# Mutating a minibinder against a Rhizopus oryzae Tc1-like transposase domain

The target is the Transposase Tc1-like domain-containing protein from Rhizopus oryzae.

Target sequence: MPRALPQDTQDSIKSALMSNKSPKDIAGEFGIYPKTVRRYRNKLFAPMVPATHGRHVLVSSAMKEYIKVLLIKGALKTAKNAHRMLMRLGYPMSYRSAINVLVSMGFHARRKKKQPLSTNNHRKQSGIK

Starting binder: PSEALRRVLREAAEGFRRARSSRDYRRVFGNLLRALNRIELSEEDIREVRRFLADIQNDPEFAGAKRAIQTDAETRRIYRVMSNYMDILEQ

All structures and binding effects here were computed, not measured.

## I to L at position 78

The binder's I78, on helix 5, only grazed target A62 and M63. Changing it to L was predicted to diminish binding sharply, leaving no reliable pose. Such light contacts don't explain so large a loss.

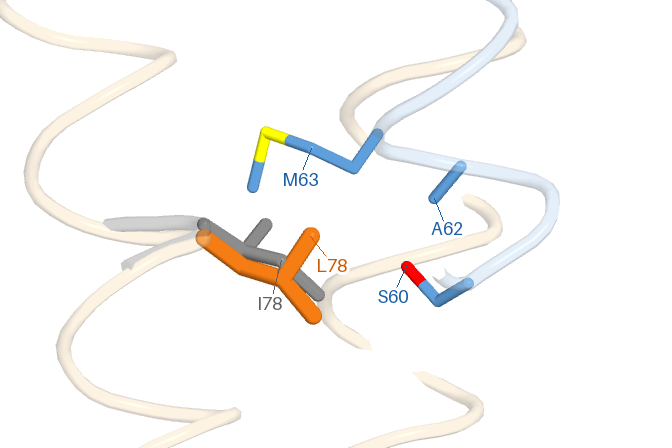
I to L at position 78 near target S60, A62 and M63, with the old side chain gray, the new one orange and target residues blue. Dashes in these pictures mark polar contacts in a single prediction; the text counts only contacts that most of the models share.

## A to L at position 73, E to Q at 74, Y to F at 79

On binder helix 5, A73 had no consistent partner, E74 hydrogen-bonded to target S60 and Y91, and Y79 lay against target M18. Predicted affinity decreased greatly, and the placement became uncertain. Losing E74's charge may have weakened its hydrogen bonds, but no mutation was isolated.

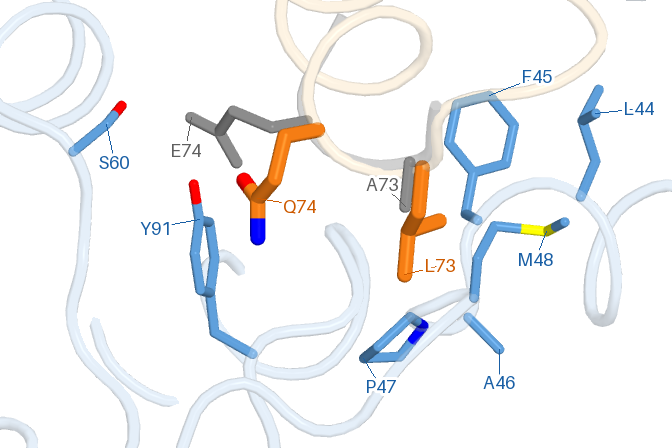
E to Q at position 74 and A to L at 73, with target residues including P47, S60 and Y91.

## E to L at position 74

Here only the binder's E74 changed, giving up the carboxylate that engaged target S60 and Y91. This was expected to hurt badly. No dependable pose emerged, probably because leucine cannot accept hydrogen bonds from those hydroxyls.

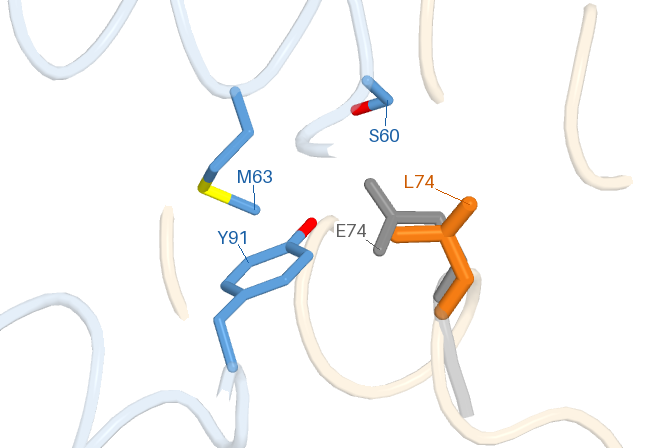
E to L at position 74 beside target S60, M63 and Y91.

## V to P at position 81, Y to I at 85

The binder's V81 nestled among target M63, Y66 and L89, while its Y85 met target Y66, V69 and K73. These mutations were predicted to destabilize the complex severely, with no trustworthy pose. Proline may have disrupted helix 5, though the isoleucine could share the blame.

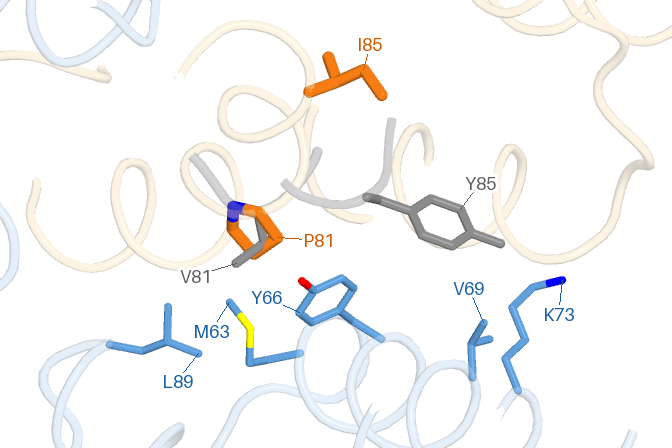
V to P at position 81 and Y to I at 85, with target M63, Y66, V69, K73 and L89.

## Y to L at position 85

The binder's Y85, lying against target Y66, V69 and K73, next changed alone. Predicted affinity increased greatly, making this the best design so far.

L85 kept only the target Y66 contact, but the binder shifted, and its N37 gained packing with target E65 and Y66 and a hydrogen bond to the A62 backbone. The smaller side chain may have let helix 2 settle more snugly.

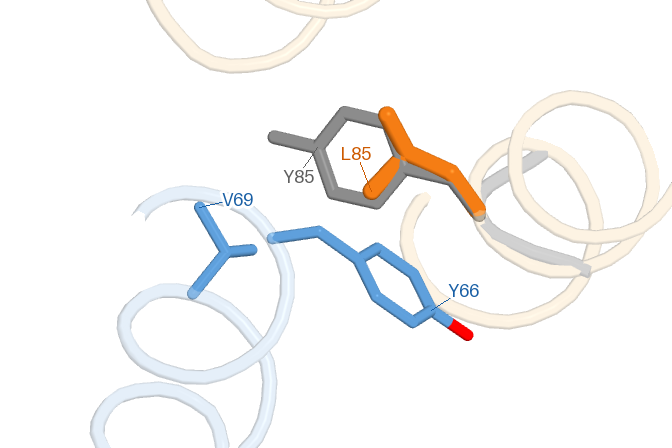
Y to L at position 85 beside target Y66 and V69.

## R to L at position 80, L to Y at 85

The binder's R80 now touched target N42, A46 and M48 and hydrogen-bonded to the A46 backbone, while its L85 touched target Y66. Mutating both left predicted affinity about unchanged, so neither mutation was kept.

In a shifted pose, binder L80 met target L44 and F45, binder Y85 met target Y66 and K73, and binder N37 lost its recent gains. A benefit from L80 may have offset the cost of restoring tyrosine.

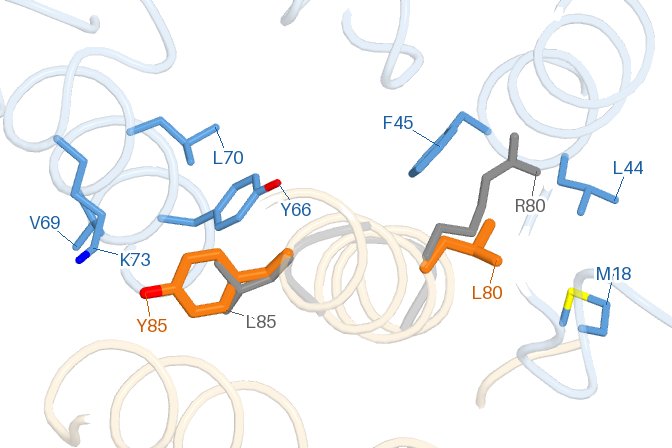
R to L at position 80 and L to Y at 85, with target residues including L44, F45, Y66 and K73.

## R to D at position 80

This mutation reversed the charge of binder R80, which reached target N42, A46 and M48. It was expected to reduce affinity. D80 found no lasting partner and the binder moved, losing contacts with target N20 and S22. Aspartate was probably too short and polar for this patch.

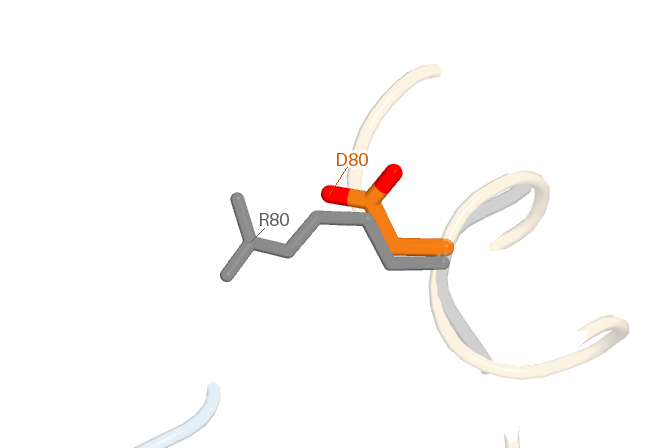
R to D at position 80 of the binder.

## A to G at position 54, I to L at 78, R to L at 80

The binder's A54, on helix 3, brushed target M18, its I78 brushed target M63, and its R80 lay along target N42, A46 and M48. The combination was predicted to boost binding, and all three mutations were carried forward.

Binder L80 packed against target R41 and F45, and the binder gained contacts with target M18 and N20, although its G54 and L78 touched only lightly. Nonpolar packing at 80 is a plausible, unisolated cause. L78, damaging in the starting design, was tolerated in this setting.

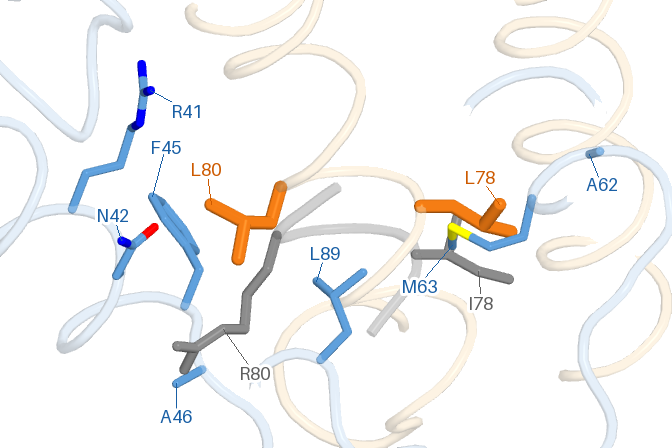
R to L at position 80 and I to L at 78, with target residues including R41, F45, A62 and M63.

## G to E at position 30, R to N at 50, S to Q at 83

Binder G30 skimmed target A62, and binder R50 rested on target S22, near the like-charged R41. Binder S83 hydrogen-bonded to target N20 and touched R41. Together the mutations were expected to reduce affinity substantially.

The new N50 and Q83 both hydrogen-bonded to target N20, and E30 made little contact. Elsewhere, binder R34 lost its salt bridge to target E65, and binder L53 left target N20. Those losses may have outweighed the new bonds.

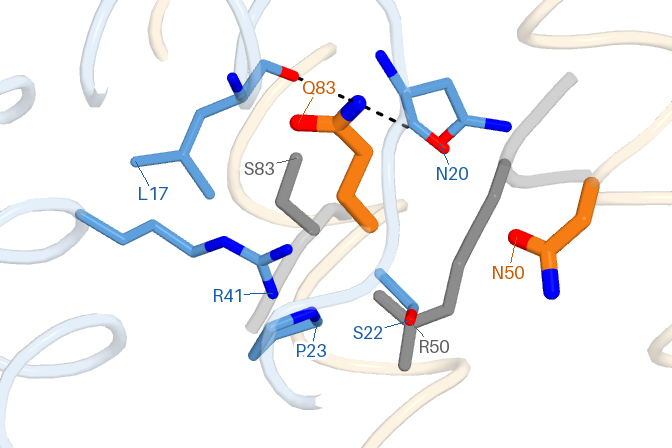
S to Q at position 83 and R to N at 50, with target L17, N20, S22, P23 and R41.

## R to I at position 34, N to M at 37

On helix 2, binder R34 hydrogen-bonded to target S61, touched A62 and formed a salt bridge with E65. Binder N37 lay against target E65, Y66 and V69. The pair of mutations was predicted to stabilize the complex and gave the best design so far.

I34 kept the target A62 contact, and M37 kept the asparagine's partners. Better hydrophobic cover of this target helix probably compensated for lost salt bridges to its E65, though neither mutation was tested alone.

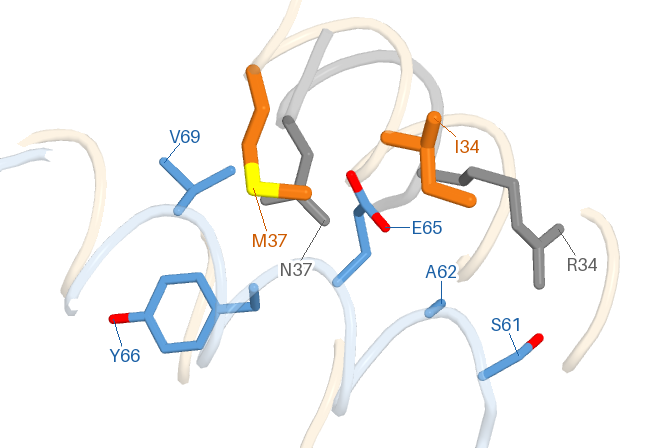
R to I at position 34 and N to M at 37, with target S61, A62, E65, Y66 and V69.

## E to P at position 3, L to M at 80, S to L at 83

Binder E3, on helix 1, had no regular target contact. Binder L80 sat among target R41, N42, F45, A46 and L89, and binder S83 hydrogen-bonded to target N20. Predicted affinity decreased.

P3 stayed unengaged, M80 kept only target A46 and L89, and L83 met target R41 and F45. Reduced packing at 80 or the missing serine hydrogen bond could be responsible.

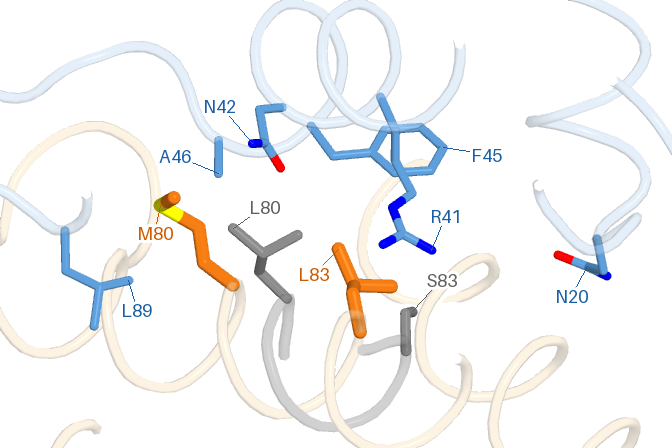
L to M at position 80 and S to L at 83, with target residues including N20, R41, F45 and L89.

## L to R at position 80

Arginine returned in place of binder L80, which touched target R41, N42, F45, A46 and L89. This was predicted to diminish binding greatly.

R80 regained its hydrogen bond to the target A46 backbone but left R41, F45 and L89. The pose shifted, and binder M37 lost target E65 and V69. This single mutation suggests that leucine's compact packing was worth more than the hydrogen bond.

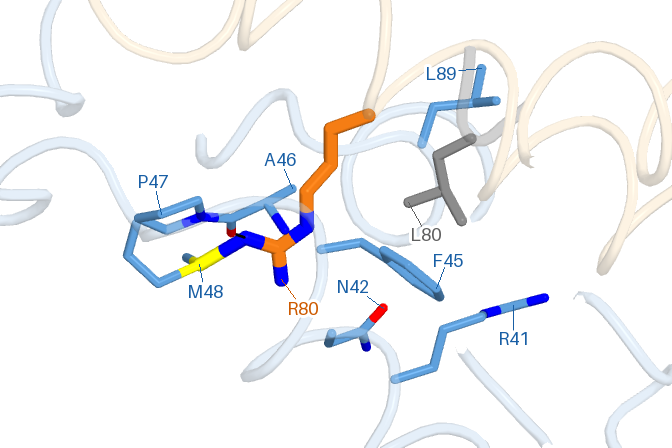
L to R at position 80, with target residues including R41, F45, A46, M48 and L89.

## E to L at position 74, in the updated binder

By now binder E74 packed against target S60 and Y91, hydrogen-bonding to both side chains and the S60 backbone. Leucine was again expected to hurt severely, and no reliable pose remained. The gains elsewhere apparently could not replace this polar anchor.

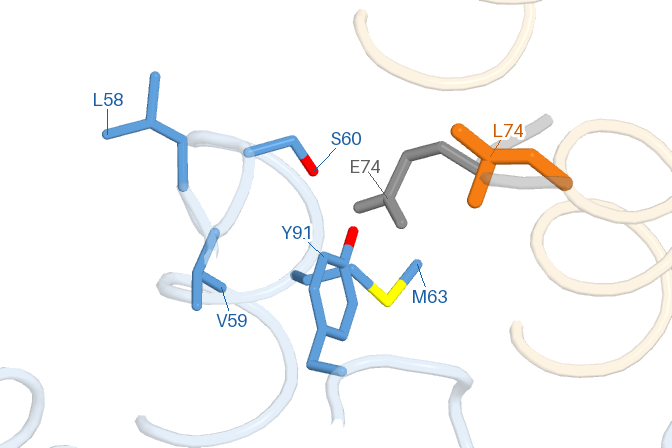
E to L at position 74, with target L58, V59, S60, M63 and Y91.

## E to F at position 74, R to F at 77

Binder E74 engaged target S60 and Y91. A turn away, binder R77 hydrogen-bonded to the target backbone at L89 and G90 and lay against L89 and Y91. With two phenylalanines, predicted affinity decreased steeply and the binder could not be placed with confidence. The rings' inability to supply those hydrogen bonds is a likely cause, though R77's share is unknown.

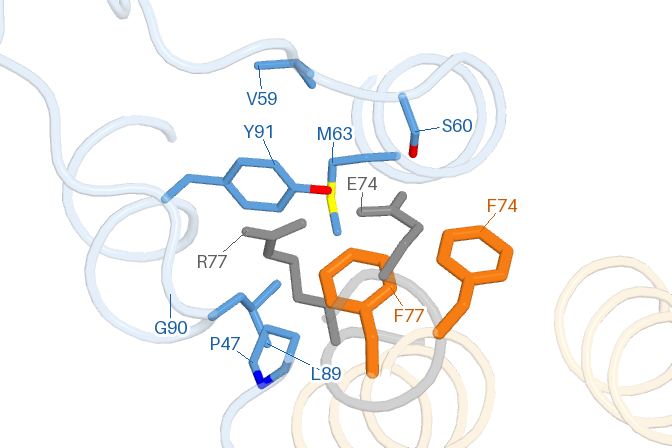
E to F at position 74 and R to F at 77, with target residues including S60, L89, G90 and Y91.

## L to W at position 33, V to Y at 81

The binder's L33 and V81 both touched target Y66, and the valine also met target M63 and L89. The aromatic replacements were predicted to destabilize the complex strongly. No credible pose resulted, perhaps because one or both rings overcrowded this surface.

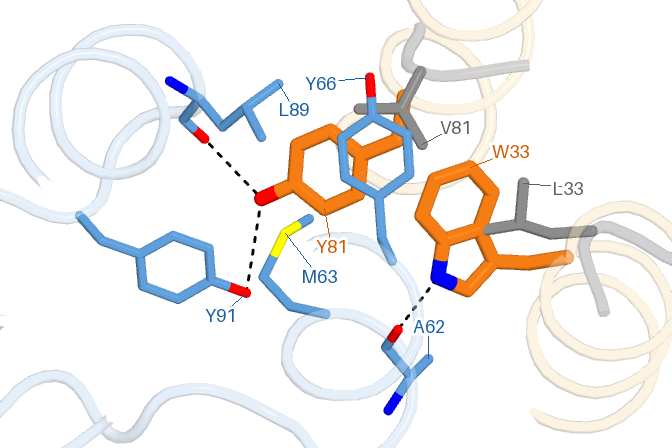
L to W at position 33 and V to Y at 81, with target residues including M63, Y66 and L89.

## M to L at position 37, A to R at 73, L to E at 80

Binder M37 covered target E65, Y66 and V69, binder A73 grazed target P47, and binder L80 occupied the patch around target F45. This variant was expected to reduce affinity greatly.

L37 kept the same partners and R73 only skimmed target P50 and T52, while E80 retained just a faint contact with target L89. Lost packing at 80 seems the likeliest cause.

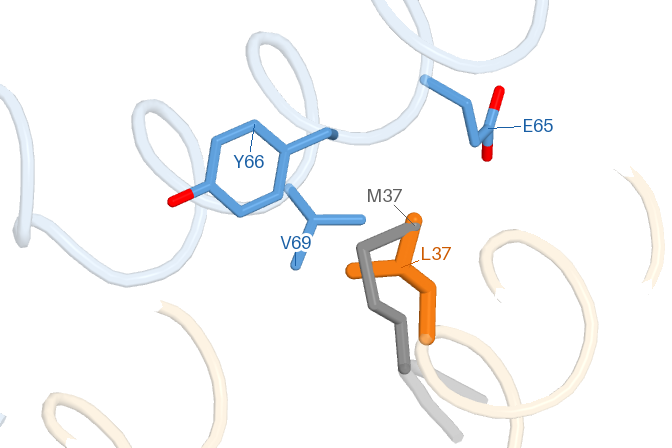
M to L at position 37 beside target E65, Y66 and V69.

## The final design and what the predictions favor

The overall best carried R to I at position 34, N to M at 37, A to G at 54, I to L at 78, R to L at 80 and Y to L at 85. Its interface was confidently modelled, and its predicted affinity was far above that of the start.

Final binder: PSEALRRVLREAAEGFRRARSSRDYRRVFGNLLIALMRIELSEEDIREVRRFLGDIQNDPEFAGAKRAIQTDAETRRLYLVMSNLMDILEQ

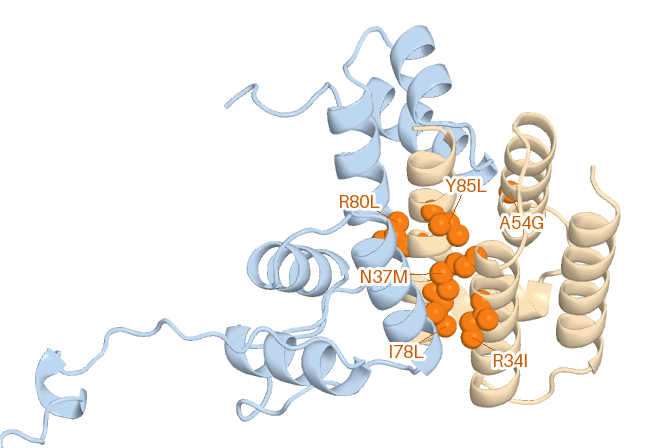
The final complex, with the target pale blue, the binder pale orange and side chains that differ from the start as orange spheres.

The predictions favor a binder whose helix 5 combines a polar anchor with compact nonpolar side chains. The anchor is E74, bonded to target S60 and Y91, probably supported by binder R77 reaching the target backbone at L89 and G90. Leucine is preferred at 80, against target R41 and F45, and at 85, against target Y66.

Evidence from combined mutations also favors keeping the binder's V81 and S83, with L33, I34 and M37 on helix 2 covering the target helix from A62 to V69. The predictions argue against nonpolar residues at 74 and charged ones at 80 and, less certainly, against proline at 81 or large aromatics at 33 and 81.